# Reshaping a Nanobody Surface Around a Helical Target

The target is a DUF2630 family protein from Actinomycetota, and the binder is a nanobody. Every structure and every change in binding described here was computed by a model judging predicted interfaces; none was measured. Residues are numbered sequentially along each chain.

Target sequence: MTVTQIHEEIEQTSERRTKLWNSLSHGYDPRVAAELKRLSDRLDQLWDEERTLKAALRFGDRDQIVARARVEERLERAA

Starting binder sequence: EVQLVESGGGQVETGGSLRLSCQASGSFSSVDEVAWFRQRPGKEREFVATITIRGGIATYGSSVKGRFTISRDNAKSTVYLQMNSLKPEDTAVYYCYALGASYSSWGQGTQVTVSS

The predicted pose of the binder on its target:
Amino acid sequence: MTVTQIHEEIEQTSERRTKLWNSLSHGYDPRVAAELKRLSDRLDQLWDEERTLKAALRFGDRDQIVARARVEERLERAA
Amino acid sequence: EVQLVESGGGQVETGGSLRLSCQASGSFSSVDEVAWFRQRPGKEREFVATITIRGGIATYGSSVKGRFTISRDNAKSTVYLQMNSLKPEDTAVYYCYALGASYSSWGQGTQVTVSS
Repeated sequence: MTVTQIHEEIEQTSERRTKLWNSLSHGYDPRVAAELKRLSDRLDQLWDEERTLKAALRFGDRDQIVARARVEERLERAA
Repeated sequence: EVQLVESGGGQVETGGSLRLSCQASGSFSSVDEVAWFRQRPGKEREFVATITIRGGIATYGSSVKGRFTISRDNAKSTVYLQMNSLKPEDTAVYYCYALGASYSSWGQGTQVTVSS
């Protein structure tokens, strides 16, 4: 997914959650509660994916970022 | 089943801040999310904000986004609502609501009054 696609899904998922939360003001519904749990798990995935993708776009792929950071860390400690 | 006690309500001037607390008594480990609702004078109860207990993921109603911040402290079994840049239309009774897999629980409400 692109960063733009991730943000679009985060917004759609959050809008869905807002509607479901408003519906609970009228009484408990186990189907709504289960859907909210599914959507919260999906939001967690999307935010994690967004962090990973933004790091890759800014500093190259994930492996290059980690390798570069490890090299910099070793040089700092040796100094 | 969890019992909820809200606190922190009161009177404040327009532009002011208040911090609401929702403290749970009983097992907080079975709670999936805690939300704040409010009931403005003459209006139906409306969703304000929610936070997942495990992940700390917050969702906000459009009328409070950018002004209110929801947070939780699992060690104290407490959820907070930091309300900044308060407006007269924020005047309401604020209710805490806990949602679990097979139950839900409402607090008794705390009054927030924002004077112009």

## Round 1: R54I

Against the starting design, R54I is predicted to leave a better binder. Position 54 lies in the binder's CDR2. Neither the original arginine nor the new isoleucine held a steady contact with the target, so the contacts do not explain the gain. The substitution exchanged a long, charged side chain for a greasy, uncharged one, and it was carried forward as the running best.

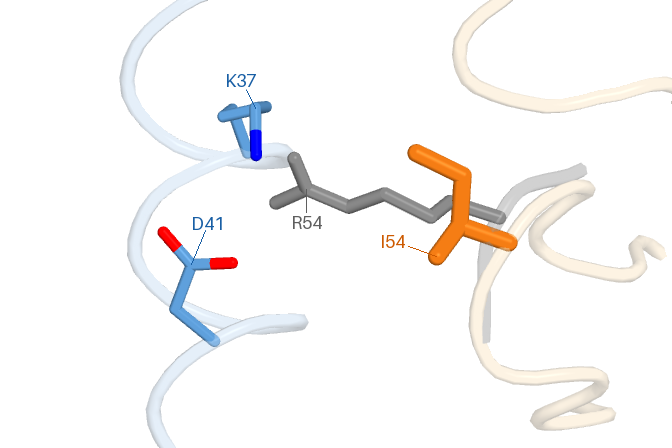
R54I in close-up, with the old side chain in gray, the new one in orange and target residues K37 and D41 in blue. Each close-up shows one of several predicted models, with close polar atoms joined by dashes; some don't hold up in repeat predictions, and the text doesn't count them.

## Round 2: L99N

On the matter of L99N, binding suffers badly in the model's prediction. L99, in CDR3, had packed against the target's W21, L24, Y28 and A33. N99 kept only faint contact with three of these and lost L24. The binder's A101 also lost its backbone hydrogen bond to Y28, while E33 gained a hydrogen bond to S40. A likely reason is that asparagine, being polar, is a poor substitute for leucine in a greasy pocket. The running best was unchanged.

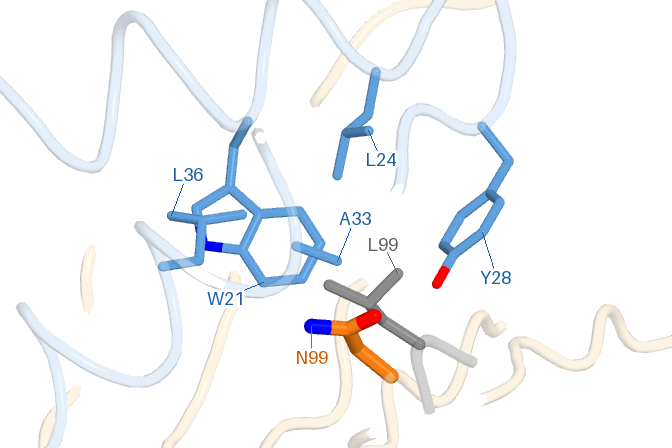
L99N beside target residues W21, L24, Y28, A33 and L36.

## Round 3: L99Y

L99Y makes binding much weaker, by the model's estimate. The same leucine was replaced by a large aromatic residue carrying a hydroxyl group. The model could not place this variant reliably, so no new contacts can be described. The ring may simply be too bulky or the wrong shape for the space leucine filled between W21, L24, Y28 and A33. L99 was retained.

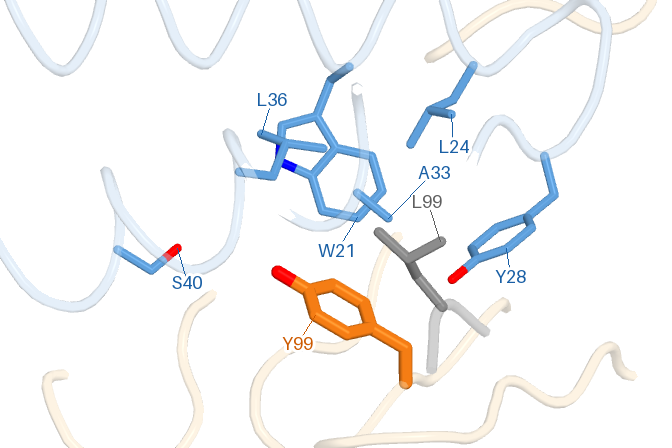
L99Y beside target residues W21, L24, Y28, A33, L36 and S40.

## Round 4: S104G

For S104G, the model expects binding to hold at about the same level. S104, near the end of CDR3, had packed against the target's Y28; G104, with no side chain, hardly met it. Elsewhere, the binder's T59 gained packing against S14. The serine's contact with Y28 was probably worth little. The substitution was not carried forward.

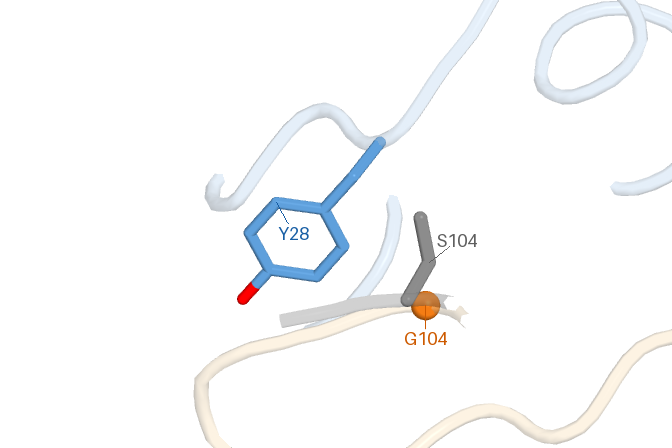
S104G beside target residue Y28.

## Round 5: L99F

The L99F substitution sharply reduces predicted affinity for the target. Phenylalanine is as greasy as the position seems to demand, but it is larger than leucine and has a flat ring. Again the model gave no dependable placement, so the new contacts are unknown. Since greasiness alone did not rescue binding, side-chain size or shape probably matters here too. The running best stayed as it was.

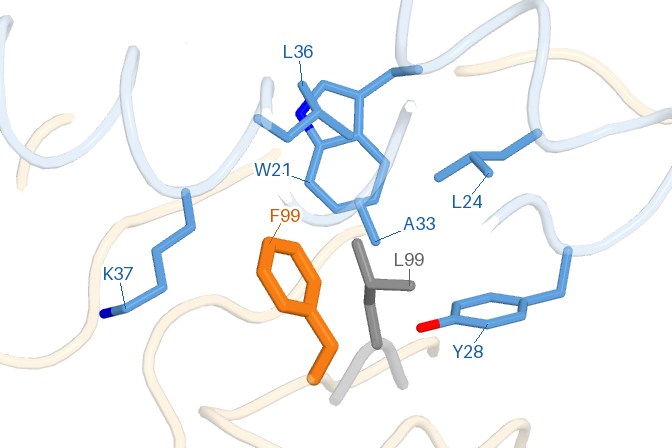
L99F beside target residues W21, L24, Y28, A33, L36 and K37.

## Round 6: T59S

Against the running best, T59S is predicted to leave a poorer binder. T59, in CDR2, formed a hydrogen bond to the target's R17, and S59 formed it as well. The change removed only a methyl group, which may have helped to fill space. Further off, the backbone hydrogen bonds from F47 to N22 and from A101 to Y28 disappeared, as did the packing of L99 on L24. T59 was kept.

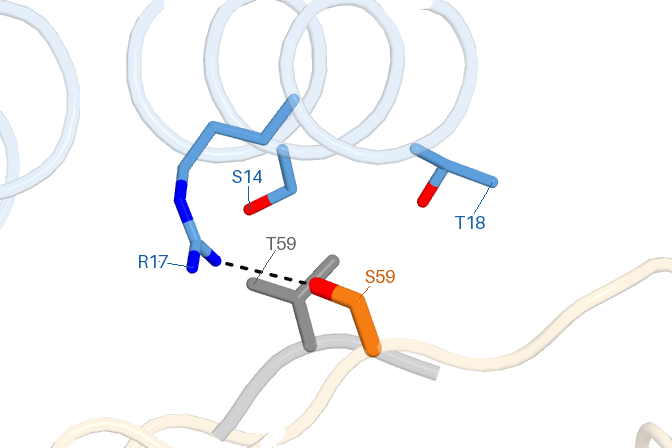
T59S beside target residues S14, R17 and T18.

## Round 7: T50F

On the matter of T50F, binding is predicted to suffer heavily. T50, in CDR2, had packed against the target's W21. Phenylalanine could in principle stack with tryptophan, but the model found no trustworthy arrangement for it. The likeliest obstacle is size, as the ring is far larger than threonine's short side chain. The substitution was dropped.

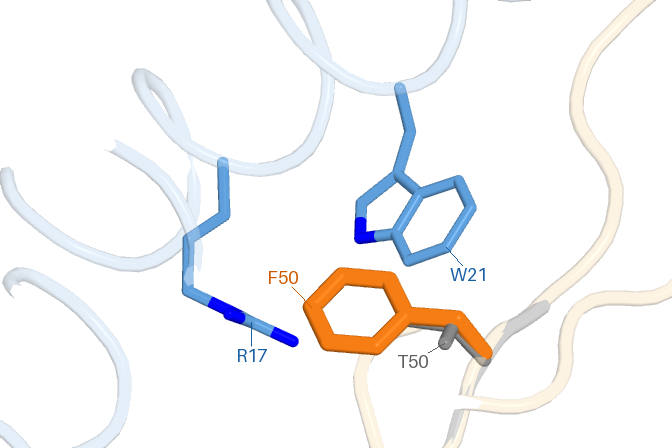
T50F laid onto the earlier design's pose, beside target residues R17 and W21.

## Round 8: L99G

L99G makes binding much weaker, according to the model. Removing the side chain left position 99 with no steady contact, where leucine had touched W21, L24, Y28 and A33. New hydrogen bonds from the binder's E33 to S40 and from E44 to H26 did not make up for it. The loss probably reflects the missing greasy surface. L99 stayed in the running best.

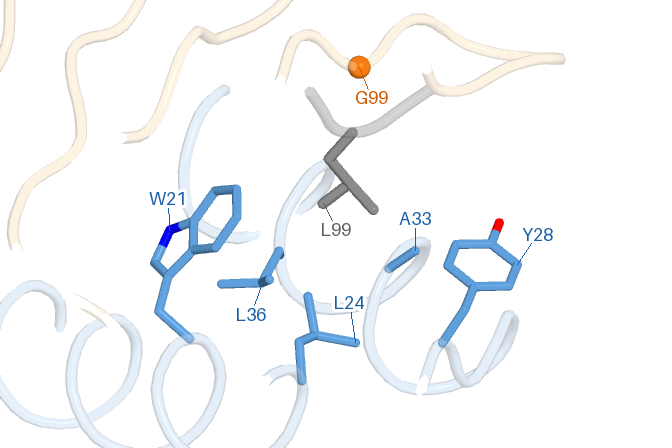
L99G beside target residues W21, L24, Y28, A33 and L36.

## Round 9: A35Y

For A35Y, the model expects binding to fall steeply. A35, in CDR1, had packed its small methyl group against W21. Tyrosine is much bigger, and the model offered no confident position for it. The interface probably has little spare room at this point. The alanine was retained.

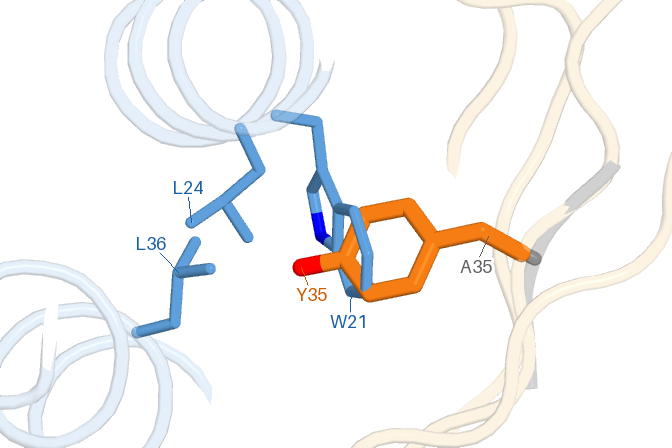
A35Y laid onto the earlier design's pose, beside target residues W21, L24 and L36.

## Round 10: T50I

The T50I substitution greatly reduces predicted affinity for the target. Isoleucine is greasier and somewhat larger than threonine, which had packed against W21. No reliable placement emerged for the variant, so its contacts cannot be compared. Extra bulk, the loss of the hydroxyl group, or both could be responsible. T50 remained in place.

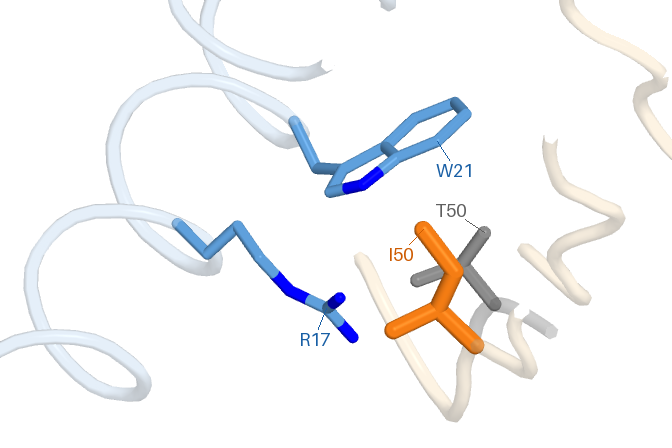
T50I beside target residues R17 and W21.

## Round 11: A101G

Against the running best, A101G is predicted to leave an essentially unchanged binder. A101, in CDR3, had made a hydrogen bond through its backbone to the target's Y28. G101 had no steady contact, and L99 lost its packing on L24, while I57 gained packing on W47. The lost hydrogen bond was perhaps of minor value or offset elsewhere. The alanine was kept.

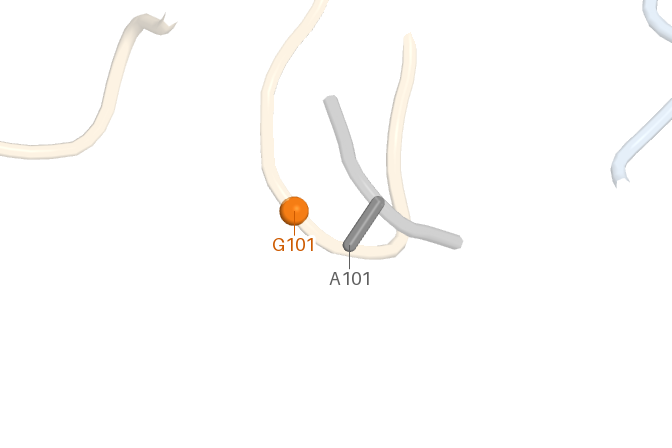
A101G, with no target residue close enough to be drawn.

## Round 12: I57A

On the matter of I57A, binding suffers in the prediction. I57, in CDR2, had packed against the target's L43 and D44; the shorter A57 reached only L43. The binder's E33 gained a hydrogen bond to S40, but L99 lost L24 and A101 lost its backbone hydrogen bond to Y28. Alanine probably gave up contact without adding any polar interaction in return. I57 was kept.

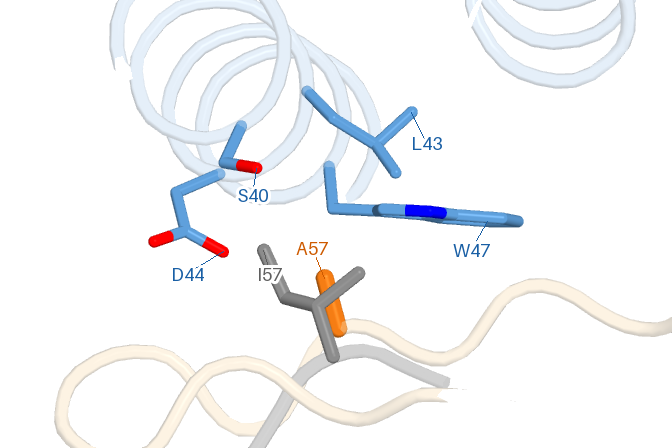
I57A beside target residues S40, L43, D44 and W47.

## Round 13: Y97W

Y97W makes binding much weaker in the model's view. Y97, in CDR3, packed against the target's W21, and so did W97. Yet the neighboring CDR3 contacts with Y28, a backbone hydrogen bond from A101 and packing from S104, were both lost. The larger tryptophan may have crowded the loop. The tyrosine was retained.

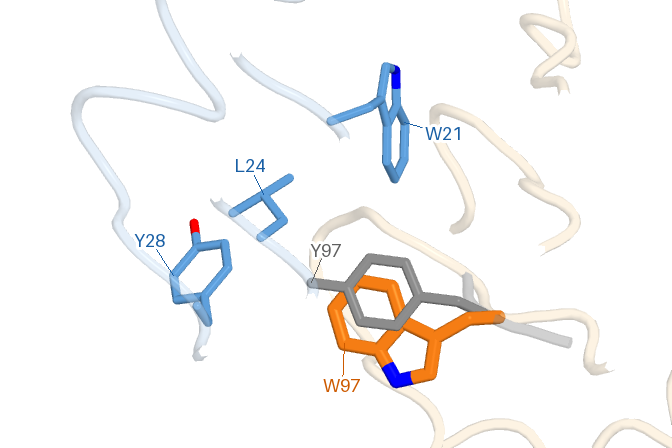
Y97W beside target residues W21, L24 and Y28.

## Round 14: T50V

For T50V, the model expects binding to fall. Valine is close to threonine in size but has a methyl group in place of the hydroxyl. V50 still packed against W21, though L99 lost its contact with L24. The result suggests that threonine's polarity has some value here, apart from any question of bulk. T50 stayed.

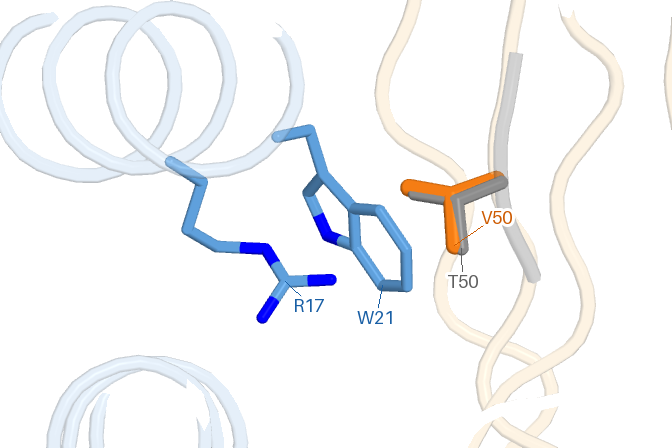
T50V beside target residues R17 and W21.

## Round 15: S104M

The S104M substitution reduces predicted affinity for the target. M104 packed against Y28, just as S104 had, so the listed contacts do not account for the drop. Methionine's long, flexible side chain may carry a cost that a small residue avoids. The serine was kept.

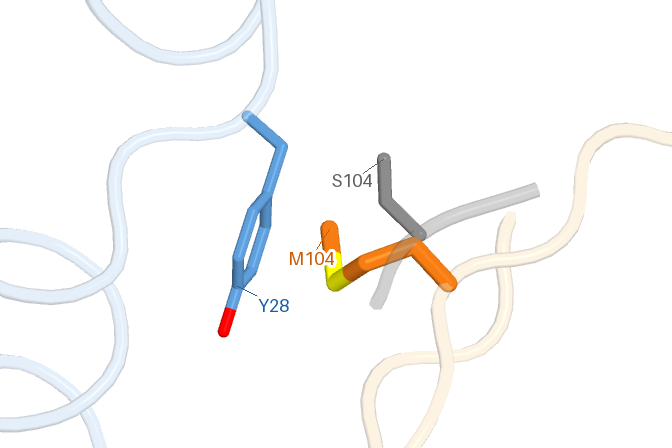
S104M beside target residue Y28.

## Round 16: I57S

Against the running best, I57S is predicted to leave a better binder. S57 kept the packing on L43 and D44 and added a hydrogen bond to D44. Other hydrogen bonds appeared from E33 to S40 and from E44 to H26, and T52 packed on S40. L99 lost L24, and A101 lost its backbone hydrogen bond to Y28. A small polar residue probably suits the acidic D44 better than a greasy one. This design became the running best.

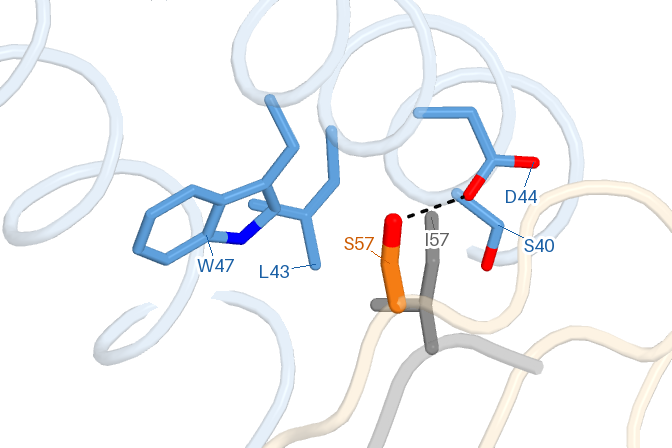
I57S beside target residues S40, L43, D44 and W47.

## Round 17: Y97G

On the matter of Y97G, binding improves in the prediction. G97 only grazed W21, where Y97 had packed firmly. In exchange, T50 gained a hydrogen bond to W21, T59 gained one to S14, and F37 packed on N22. Three hydrogen bonds were lost: E44 to H26, and those from the backbones of R45 to S25 and F47 to N22. Removing the bulky ring may have let the surrounding residues settle closer. This design became the new running best.

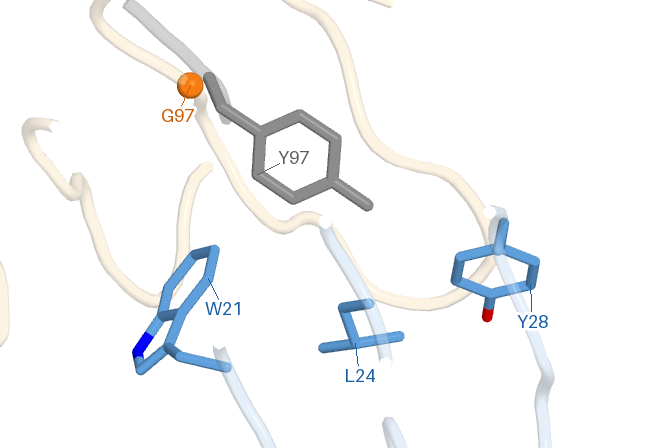
Y97G beside target residues W21, L24 and Y28.

## Round 18: T52K

T52K makes binding much weaker, the model predicts. T52, in CDR2, had packed on D44 and hydrogen-bonded to it. K52 formed salt bridges with D41 and D44 and packed on S40, which looks favorable on paper. However, E33 lost its hydrogen bond to W21, and F37 lost its packing on N22 and S25. Those losses may contribute, but the contacts do not fully explain so large a drop. T52 was retained.

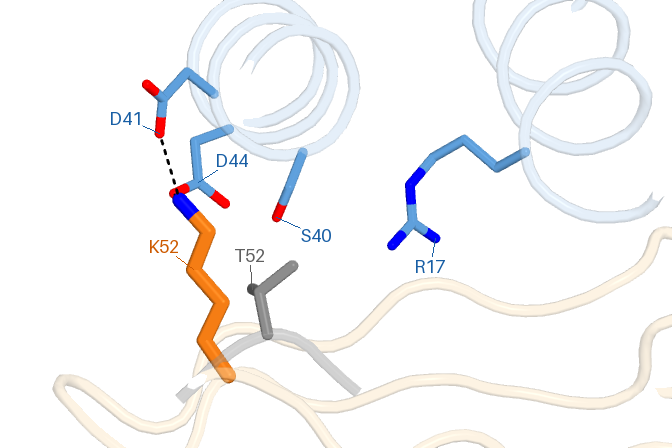
T52K beside target residues R17, S40, D41 and D44.

## The design that emerged

The overall best design is the one from Round 17, carrying R54I + I57S + Y97G. It is predicted to bind far better than the starting design.

Final binder sequence: EVQLVESGGGQVETGGSLRLSCQASGSFSSVDEVAWFRQRPGKEREFVATITIIGGSATYGSSVKGRFTISRDNAKSTVYLQMNSLKPEDTAVYYCGALGASYSSWGQGTQVTVSS

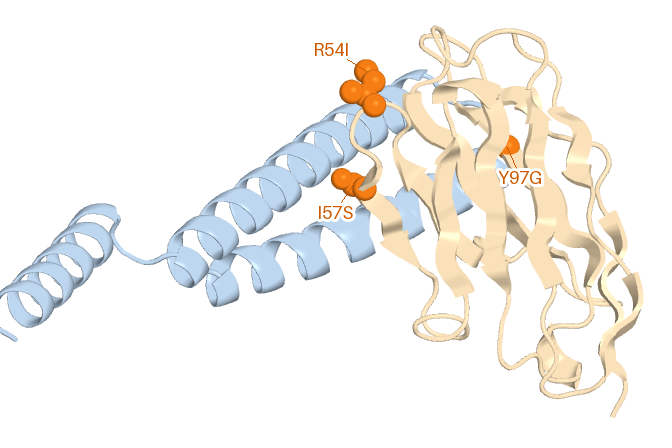
The whole final complex, with the target in pale blue, the binder in pale orange and the side chains that differ from the start as orange spheres.

## What this target wants from a binder

The predictions favor a binder built closely around the target's W21, with leucine at position 99 reaching into the greasy patch formed by W21, L24, Y28 and L36. Polar, aromatic and absent side chains all fared far worse there.

Around that anchor, small residues are favored. Position 35 is best left as alanine rather than tyrosine. Position 50 favors threonine: valine cost something, isoleucine and phenylalanine much more. At 97, glycine was predicted to beat tyrosine, and tryptophan was worse still. Position 104 tolerated glycine but not methionine, and 101 accepted glycine without clear change.

Toward D44, the predictions favor short polar side chains: serine at 57, over isoleucine or alanine, and threonine at 52. Lysine at 52 is a warning that a salt bridge does not guarantee a better interface. Threonine at 59 is preferred to serine, even though both can reach R17. The benefit of isoleucine over arginine at 54 remains unexplained by contacts, so it is a weaker guide. E33, which pairs its negative charge with R17, and the framework residues F37 and F47, which pack around W21, were never varied; their contacts suggest keeping them, but no substitution tested that.